# Side-chain swaps in a minibinder against aspartate 1-decarboxylase

The target was aspartate 1-decarboxylase from Actinomycetes.

Target sequence: MMTGKIHRATITGADLHYVGSVTVDADLLDAADILPGEAVDIVDVTNGARLTTYTIPAERGSGELQINGAAAHLVHKGDIVILIAYGELDDVHARTYTPHVVFVDENNAIIETSDEPGQVPDNATGLVSSGQPFADYRSGYNSSESETTK

Starting binder sequence: GEIELMEAEYRYRIRKIQKLIRLLYQRVRENEAIARDPRYSRERQRESYENAQYLRALARYNERALAALIRQYERDLAAALAAQ

Modelled complex:
Amino acid sequence: MMTGKIHRATITGADLHYVGSVTVDADLLDAADILPGEAVDIVDVTNGARLTTYTIPAERGSGELQINGAAAHLVHKGDIVILIAYGELDDVHARTYTPHVVFVDENNAIIETSDEPGQVPDNATGLVSSGQPFADYRSGYNSSESETTK
Amino acid sequence: GEIELMEAEYRYRIRKIQKLIRLLYQRVRENEAIARDPRYSRERQRESYENAQYLRALARYNERALAALIRQYERDLAAALAAQ
Repeated sequence: MMTGKIHRATITGADLHYVGSVTVDADLLDAADILPGEAVDIVDVTNGARLTTYTIPAERGSGELQINGAAAHLVHKGDIVILIAYGELDDVHARTYTPHVVFVDENNAIIETSDEPGQVPDNATGLVSSGQPFADYRSGYNSSESETTK
Repeated sequence: GEIELMEAEYRYRIRKIQKLIRLLYQRVRENEAIARDPRYSRERQRESYENAQYLRALARYNERALAALIRQYERDLAAALAAQ
């Protein structure tokens, strides 16, 4: 079952030599109900390429959408893409679940979402309520050591 | 009722994060196995080692998010019961 979608976002970078993944503004991930590390399908509207990879959260509000690894041969900066997440819901929850579709502008800023009205407190949906900055995880793969601040 | 729906939505999110954490650690193990396997090229072994480190960081991030989510659920449930 499709659980979330980021519709017609713009690729902001491509890095052939980085670990296979897609780096995505964490605000977009939250709005689409996509967890950091969750697998997504990427459909390139510009050239028709299709692939599956894992999400990495980027700085909130950055509009970042970067394709990493070998997929950078297929998906290029400036391409228009759709990111699609799938999940399994039990029969009870499936009756009330609406997929989270996120529409963005040319800067990948959120224009509109198709969310269910306030059935779950917004601070319970993952990244925003923990107080833990997502930057901690970026320090673990290719950057110089960095410190999480409050 | 309202409490039942709130619990169902929290249960969905908790189970989703728990499943993801298990999957991420499974993929860490798969990548670590490739990283140590001399049948793969040195470049492939290094890529897999880096993938494993990255996947582990994502798993730990989600573990913290899960703990926070569980605490929020407990607070919201207690508040809802107190208002009855």

All structures and binding outcomes described here were computed, not measured.

## I17W/N62V

Per the model, I17W/N62V probably impaired recognition of the target severely. In the starting binder, I17 on helix 1 rested against target L35, and N62 on helix 2 hydrogen-bonded to the backbone of target P36. The mutant could not be placed reliably on the target. Tryptophan may have been too bulky, and valine's side chain cannot hydrogen-bond, but the two effects could not be separated. The starting sequence remained the working design.

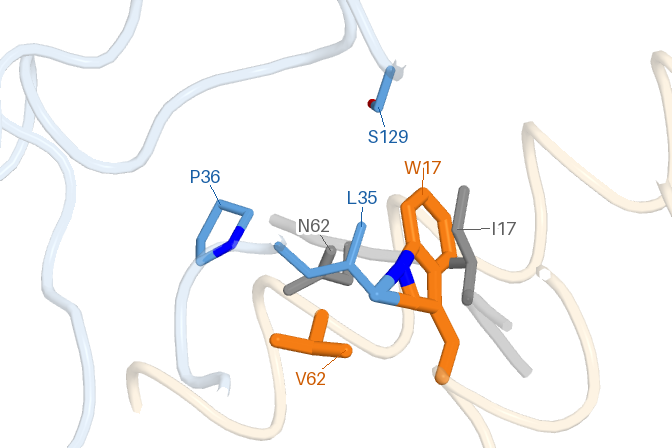
I17W/N62V near target L35, P36 and S129, with old side chains in gray, new ones in orange and target residues in blue. The close-ups each come from a single predicted structure, whose polar contacts are dashed; only those that persist from model to model count as bonds in the text.

## R13K

The R13K mutant looked like a worse binder than the working design in the prediction. R13, on helix 1, had formed a salt bridge with target D33 and lain against target V120, whereas lysine only grazed target Q119. The binder shifted, and its A57 left target Y137. Lysine kept the charge but apparently lacked the reach that this pose required. The swap was dropped.

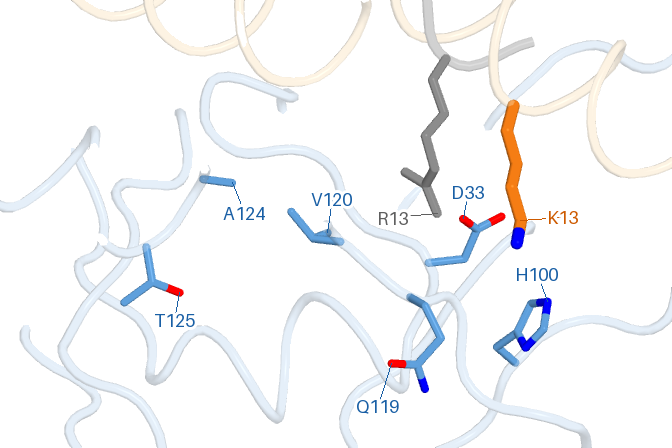
R13K with target D33, Q119 and V120.

## Y10V/R64K

Where Y10V/R64K was made, predicted affinity was roughly preserved. Binder Y10 had leaned on target P121 and A124, and binder R64 on target Q132. Neither replacement kept a consistent contact, which suggested that these interactions contributed little. The working design stayed as it was.

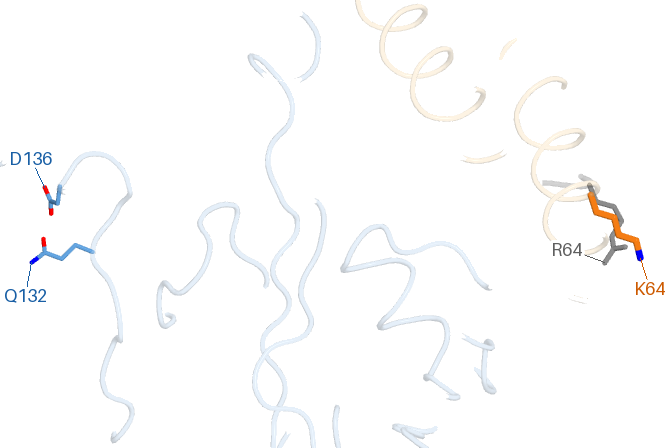
R64K with target Q132 and D136.

## L58M

The L58M mutant showed poorer computed binding. L58, on helix 2, sat against target P36 and G37. Methionine kept these contacts and reached target F134, but the binder moved and its Y61 lost target L127. The longer side chain may have disturbed the fit of the helix, and it was not kept.

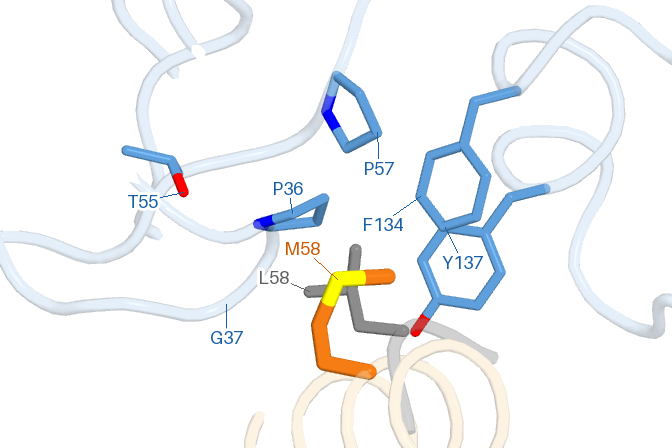
L58M with target P36, G37 and F134.

## A57G/N62Y

Per the model, A57G/N62Y probably enhanced recognition of the target. Glycine gave up the contact of binder A57 with target Y137. Tyrosine at 62 retained a hydrogen bond to the target P36 backbone and added packing against target L35.

The binder also settled differently. Its E4, E9 and R11 gained contacts with target V92, H93 and D90, respectively, the last a salt bridge. Meanwhile binder Y12 left target Y97, I17 left target L35, and K16 lost its salt bridge to target D33. Neither swap could be credited alone, and the pair entered the working design.

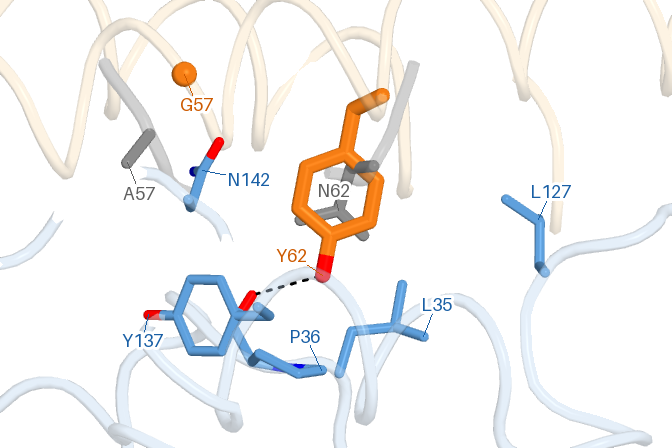
A57G/N62Y with target L35, P36 and Y137.

## L58W

The modelled L58W mutant looked like a worse binder than the working design. Binder L58 now only brushed target P36, G37 and Y137, while tryptophan pressed against target P36, P57 and Y137. As with methionine, more contact came with a poorer prediction, suggesting that this site suited a compact side chain. Leucine stayed.

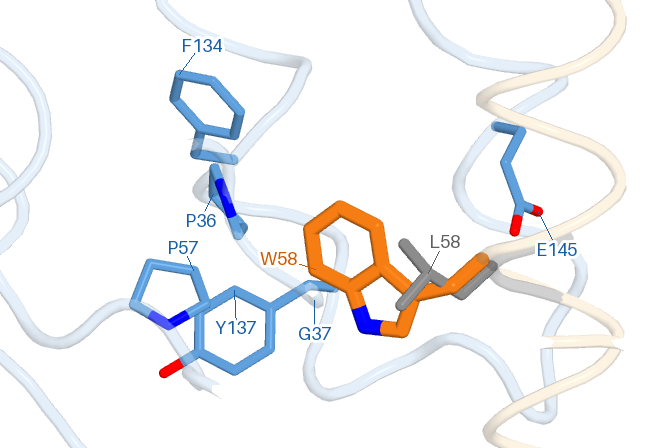
L58W with target P36, G37, P57 and Y137.

## L5K/R27E

Where L5K/R27E was made, predicted affinity fell sharply. Both positions lay on helix 1. Lysine lost the hydrophobic contact of L5 with target V92. Glutamate still lay against target Y54 but lost the hydrogen bond from R27 to the target G37 backbone, as expected when a donor becomes an acceptor. Binder K16 regained its salt bridge to target D33, evidently without compensating. Either swap could have caused the decline, and both were discarded.

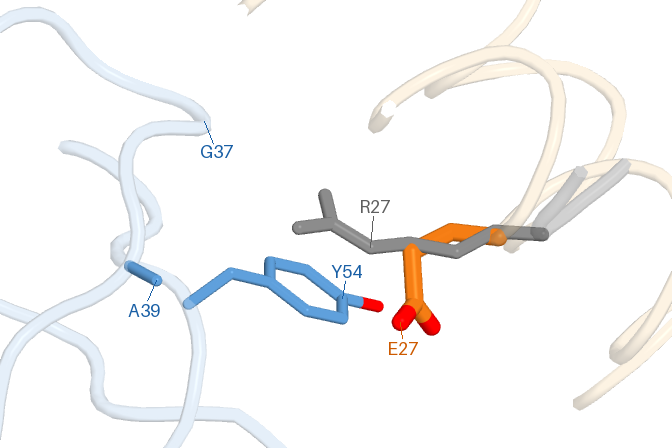
R27E with target G37, A39 and Y54.

## Y12Q/E47L

The Y12Q/E47L mutant showed far poorer computed binding. Glutamine touched target L89 and H93 just as binder Y12 had, and position 47 on helix 2 stayed at the fringe of target H17 and V19. Binder K16 again recovered its salt bridge to target D33. These contacts did not explain the decline, although losing the broad aromatic face of Y12 was a possible cause. Neither swap was kept.

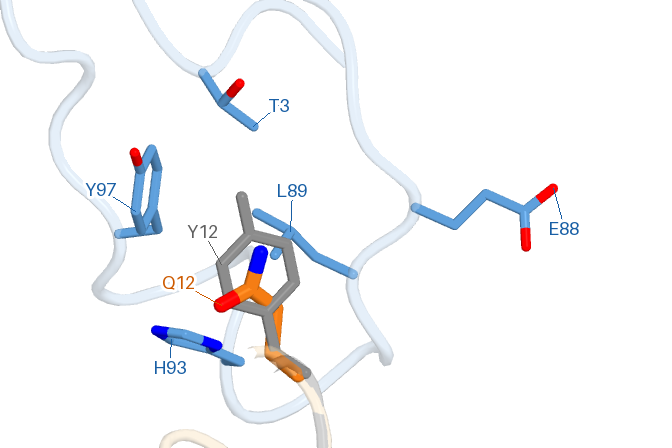
Y12Q with target L89 and H93.

## A8E/Y12F

Per the model, A8E/Y12F probably impaired recognition of the target. Binder A8 had skimmed target D90, V92 and H93, and glutamate brought a negative charge close to that aspartate. Phenylalanine kept the contacts of Y12 with target L89 and H93 and added target Y97 in a shifted pose. Charge repulsion was a plausible cause, but the missing tyrosine hydroxyl could also have mattered. The pair was set aside.

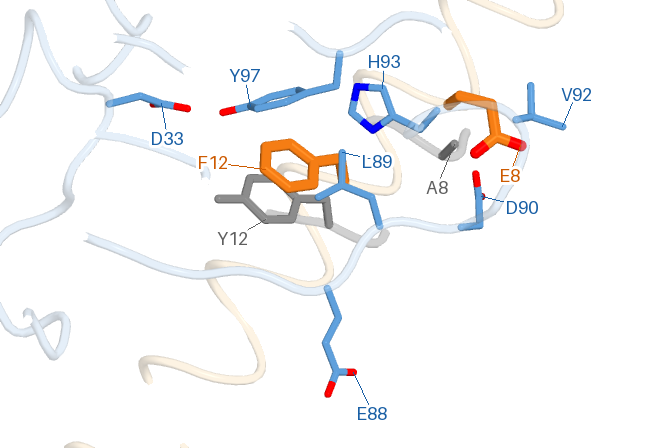
A8E/Y12F with target L89, D90, H93 and Y97.

## N31L

In the prediction, the N31L mutant looked like neither a better nor a worse binder than the working design. Leucine turned the glancing contact of binder N31 with target V19 into hydrophobic packing, while binder R27 lost its hydrogen bond to target G37. The gain and loss may have cancelled, and the swap was not adopted.

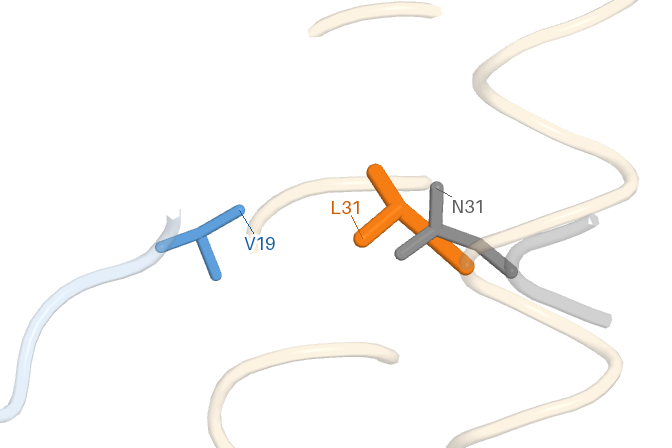
N31L with target V19.

## K16R/S48H

Where K16R/S48H was made, predicted affinity climbed. Arginine kept everything binder K16 had offered: a hydrogen bond to the target D33 backbone, packing on target L35 and a salt bridge to target E38. It also formed a salt bridge with D33, plausibly because its broad guanidinium group could serve both acids. On helix 2, histidine reached target V19, where S48 had made no lasting contact.

As the pose adjusted, binder Y61 met target Y137 and binder R13 lost its salt bridge to target D33. Both swaps were carried forward, their separate contributions unknown.

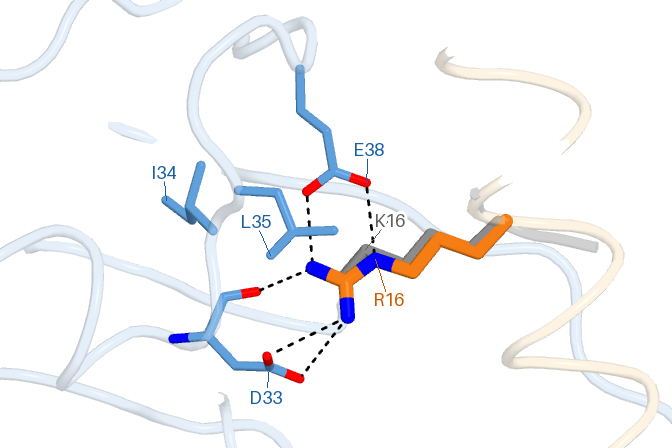
K16R with target D33, L35 and E38.

## Y12R/E47L

The Y12R/E47L mutant showed poorer computed binding. Arginine at binder position 12 held target L89 but lost H93, while leucine at 47 packed against target Y18, which glutamate had only brushed. The binder moved, and its E4, E9 and R11 lost their contacts with target V92, H93 and D90. Loosening this end of helix 1 may have outweighed the new packing. Both swaps were dropped.

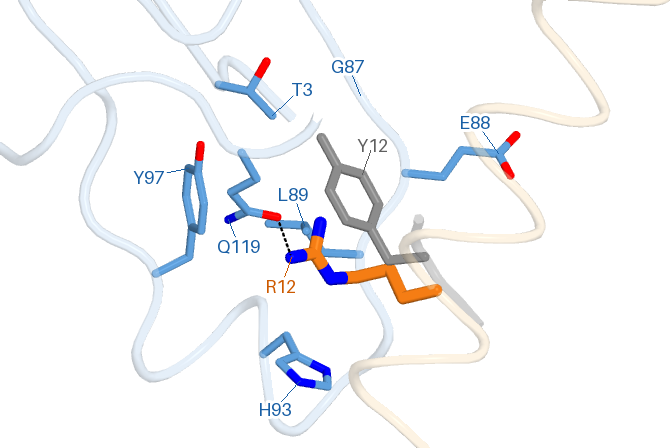
Y12R with target E88, L89 and H93.

## R13K

Per the model, R13K probably enhanced recognition of the target in this background. Binder R13 was by now only grazing target Q119, and lysine made no persistent contact. The pose shifted, with binder L58 and Y61 both leaving target Y137, so the contacts did not explain the gain.

The earlier R13K had cost a salt bridge to target D33, but here arginine had already lost it, which may explain why the penalty disappeared. K13 joined the working design.

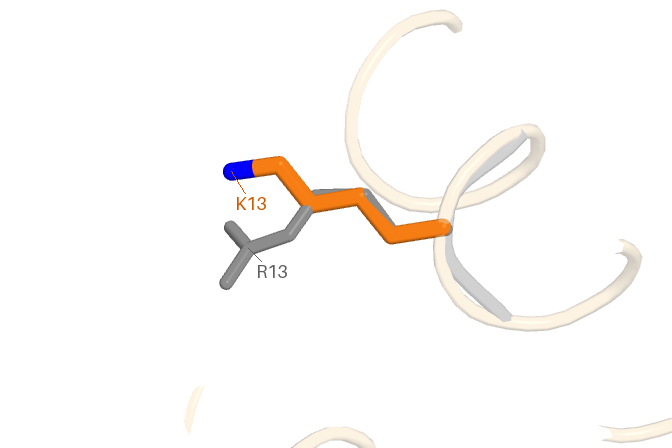
R13K, with the old binder laid onto the new pose and no target residue near enough to draw.

## Y54R

The modelled Y54R mutant looked like a worse binder than the working design. Binder Y54, on helix 2, had been lying against target L127 and V128. Arginine instead met target Y137 as the binder shifted. A charged side chain was perhaps a poor match for this largely nonpolar surface, and tyrosine was retained.

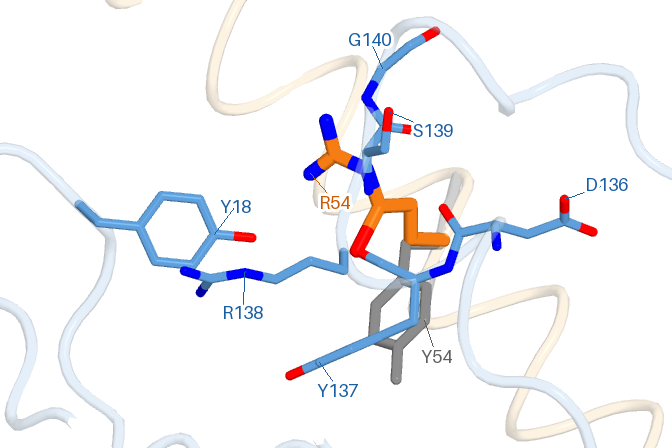
Y54R, with the old binder laid onto the new pose, near target Y18, Y137 and R138.

## N31D

Where N31D was made, predicted affinity rose. Like asparagine, aspartate at binder position 31 made only slight contact with target V19. The pose changed, however, and binder E47 came to rest on target Y18. The local contacts offered no explanation, so the benefit may have been indirect. D31 was carried forward.

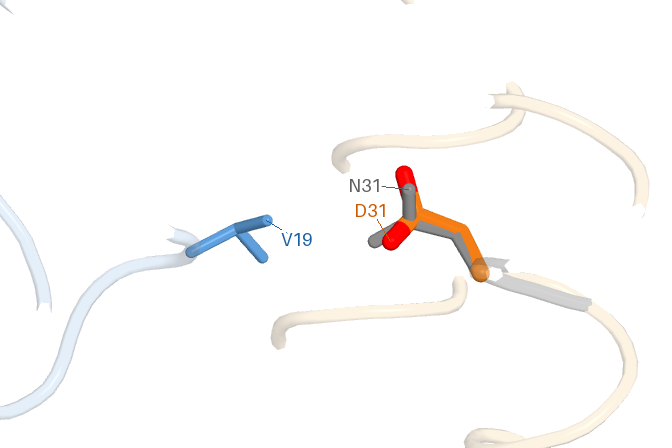
N31D, with the old binder laid onto the new pose, near target V19.

## E47Q

The E47Q mutant showed essentially unchanged computed binding. Despite a shift in pose, glutamine lay against target Y18 as binder E47 had. The negative charge therefore seemed unnecessary for this contact. The working design kept glutamate.

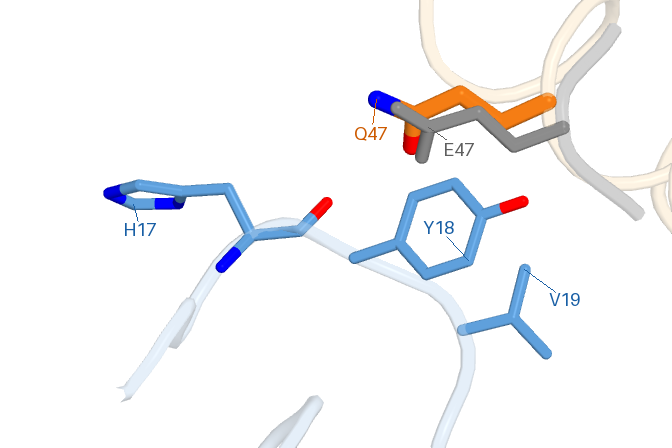
E47Q with target H17, Y18 and V19.

## Y62L

Per the model, Y62L probably impaired recognition of the target. Leucine lost the hydrogen bond from binder Y62 to the target P36 backbone and only skimmed target L127. Binder L58 and Y61 regained target Y137 in the altered pose, apparently without making up the loss. Asparagine and tyrosine had both supplied this bond, whereas valine and leucine could not, which suggested that position 62 needed a donor. Y62 stayed.

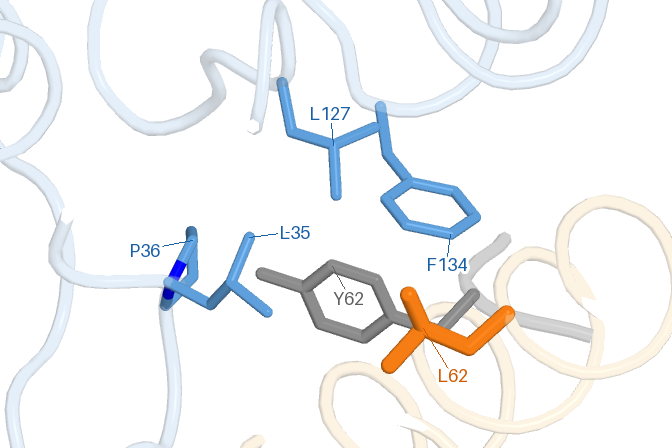
Y62L with target L35, P36 and L127.

## Y54M

The modelled Y54M mutant looked about as good a binder as the working design. Binder Y54 now rested on target I56, Y137 and R138, and methionine kept only I56 as the pose shifted. Set beside Y54R, this suggested that an uncharged, hydrophobic side chain mattered more than the ring itself. The swap was not adopted.

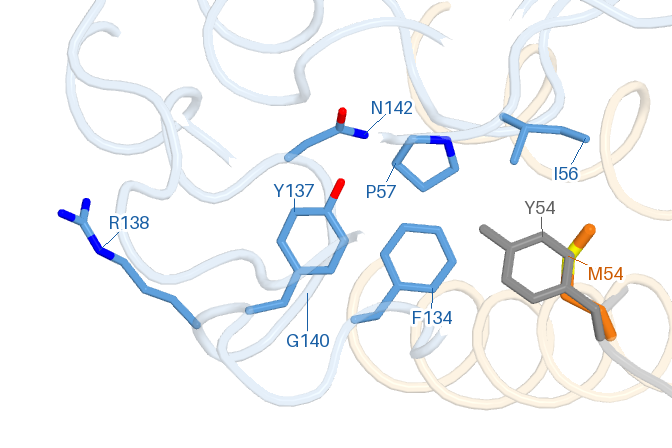
Y54M with target I56, Y137 and R138.

## The final design

The best design overall carried R13K/K16R/N31D/S48H/A57G/N62Y. It was predicted to bind far better than the starting sequence, and its interface was modelled with confidence.

Final binder sequence: GEIELMEAEYRYKIRRIQKLIRLLYQRVREDEAIARDPRYSRERQREHYENAQYLRGLARYYERALAALIRQYERDLAAALAAQ

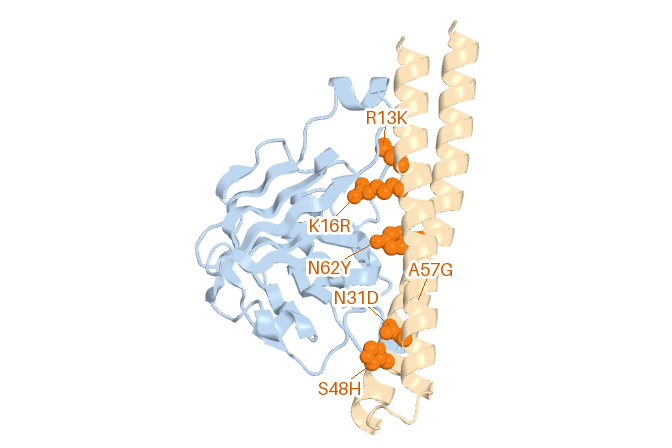
The final complex, with the target in pale blue, the binder in pale orange and side chains that differ from the start as orange spheres.

## What the target wanted from a binder

The predictions favored a binder that gripped the target stretch from D33 to E38. Binder R16 supplied a positive charge for both acids, L20 supplied hydrophobic packing on target L35, G37 and E38, and L58 fitted against target P36. A hydrogen-bond donor at binder position 62, here tyrosine, engaged the P36 backbone.

On one flank, binder R11 and R15 paired with target D90, E9 touched target H93, and the ring of Y12 covered target E88, L89 and H93. On the other, binder E47 rested on target Y18, H48 and N51 met target V19, and R27, N51 and L55 surrounded target Y54. The binder's own position 54 accepted tyrosine or methionine against target I56, and position 47 accepted glutamate or glutamine. K13 and D31 were favored in their backgrounds without clear contacts to explain why.

The predictions disfavored enlarging binder L58, placing arginine at 54 and removing the donor at 62. Paired swaps gave less certain warnings against bulk at 17, an acid near target D90, replacing Y12, and the charge changes of L5K/R27E. Extra contact alone did not guarantee better predicted binding, and a swap disfavored in one pose could be favored in another.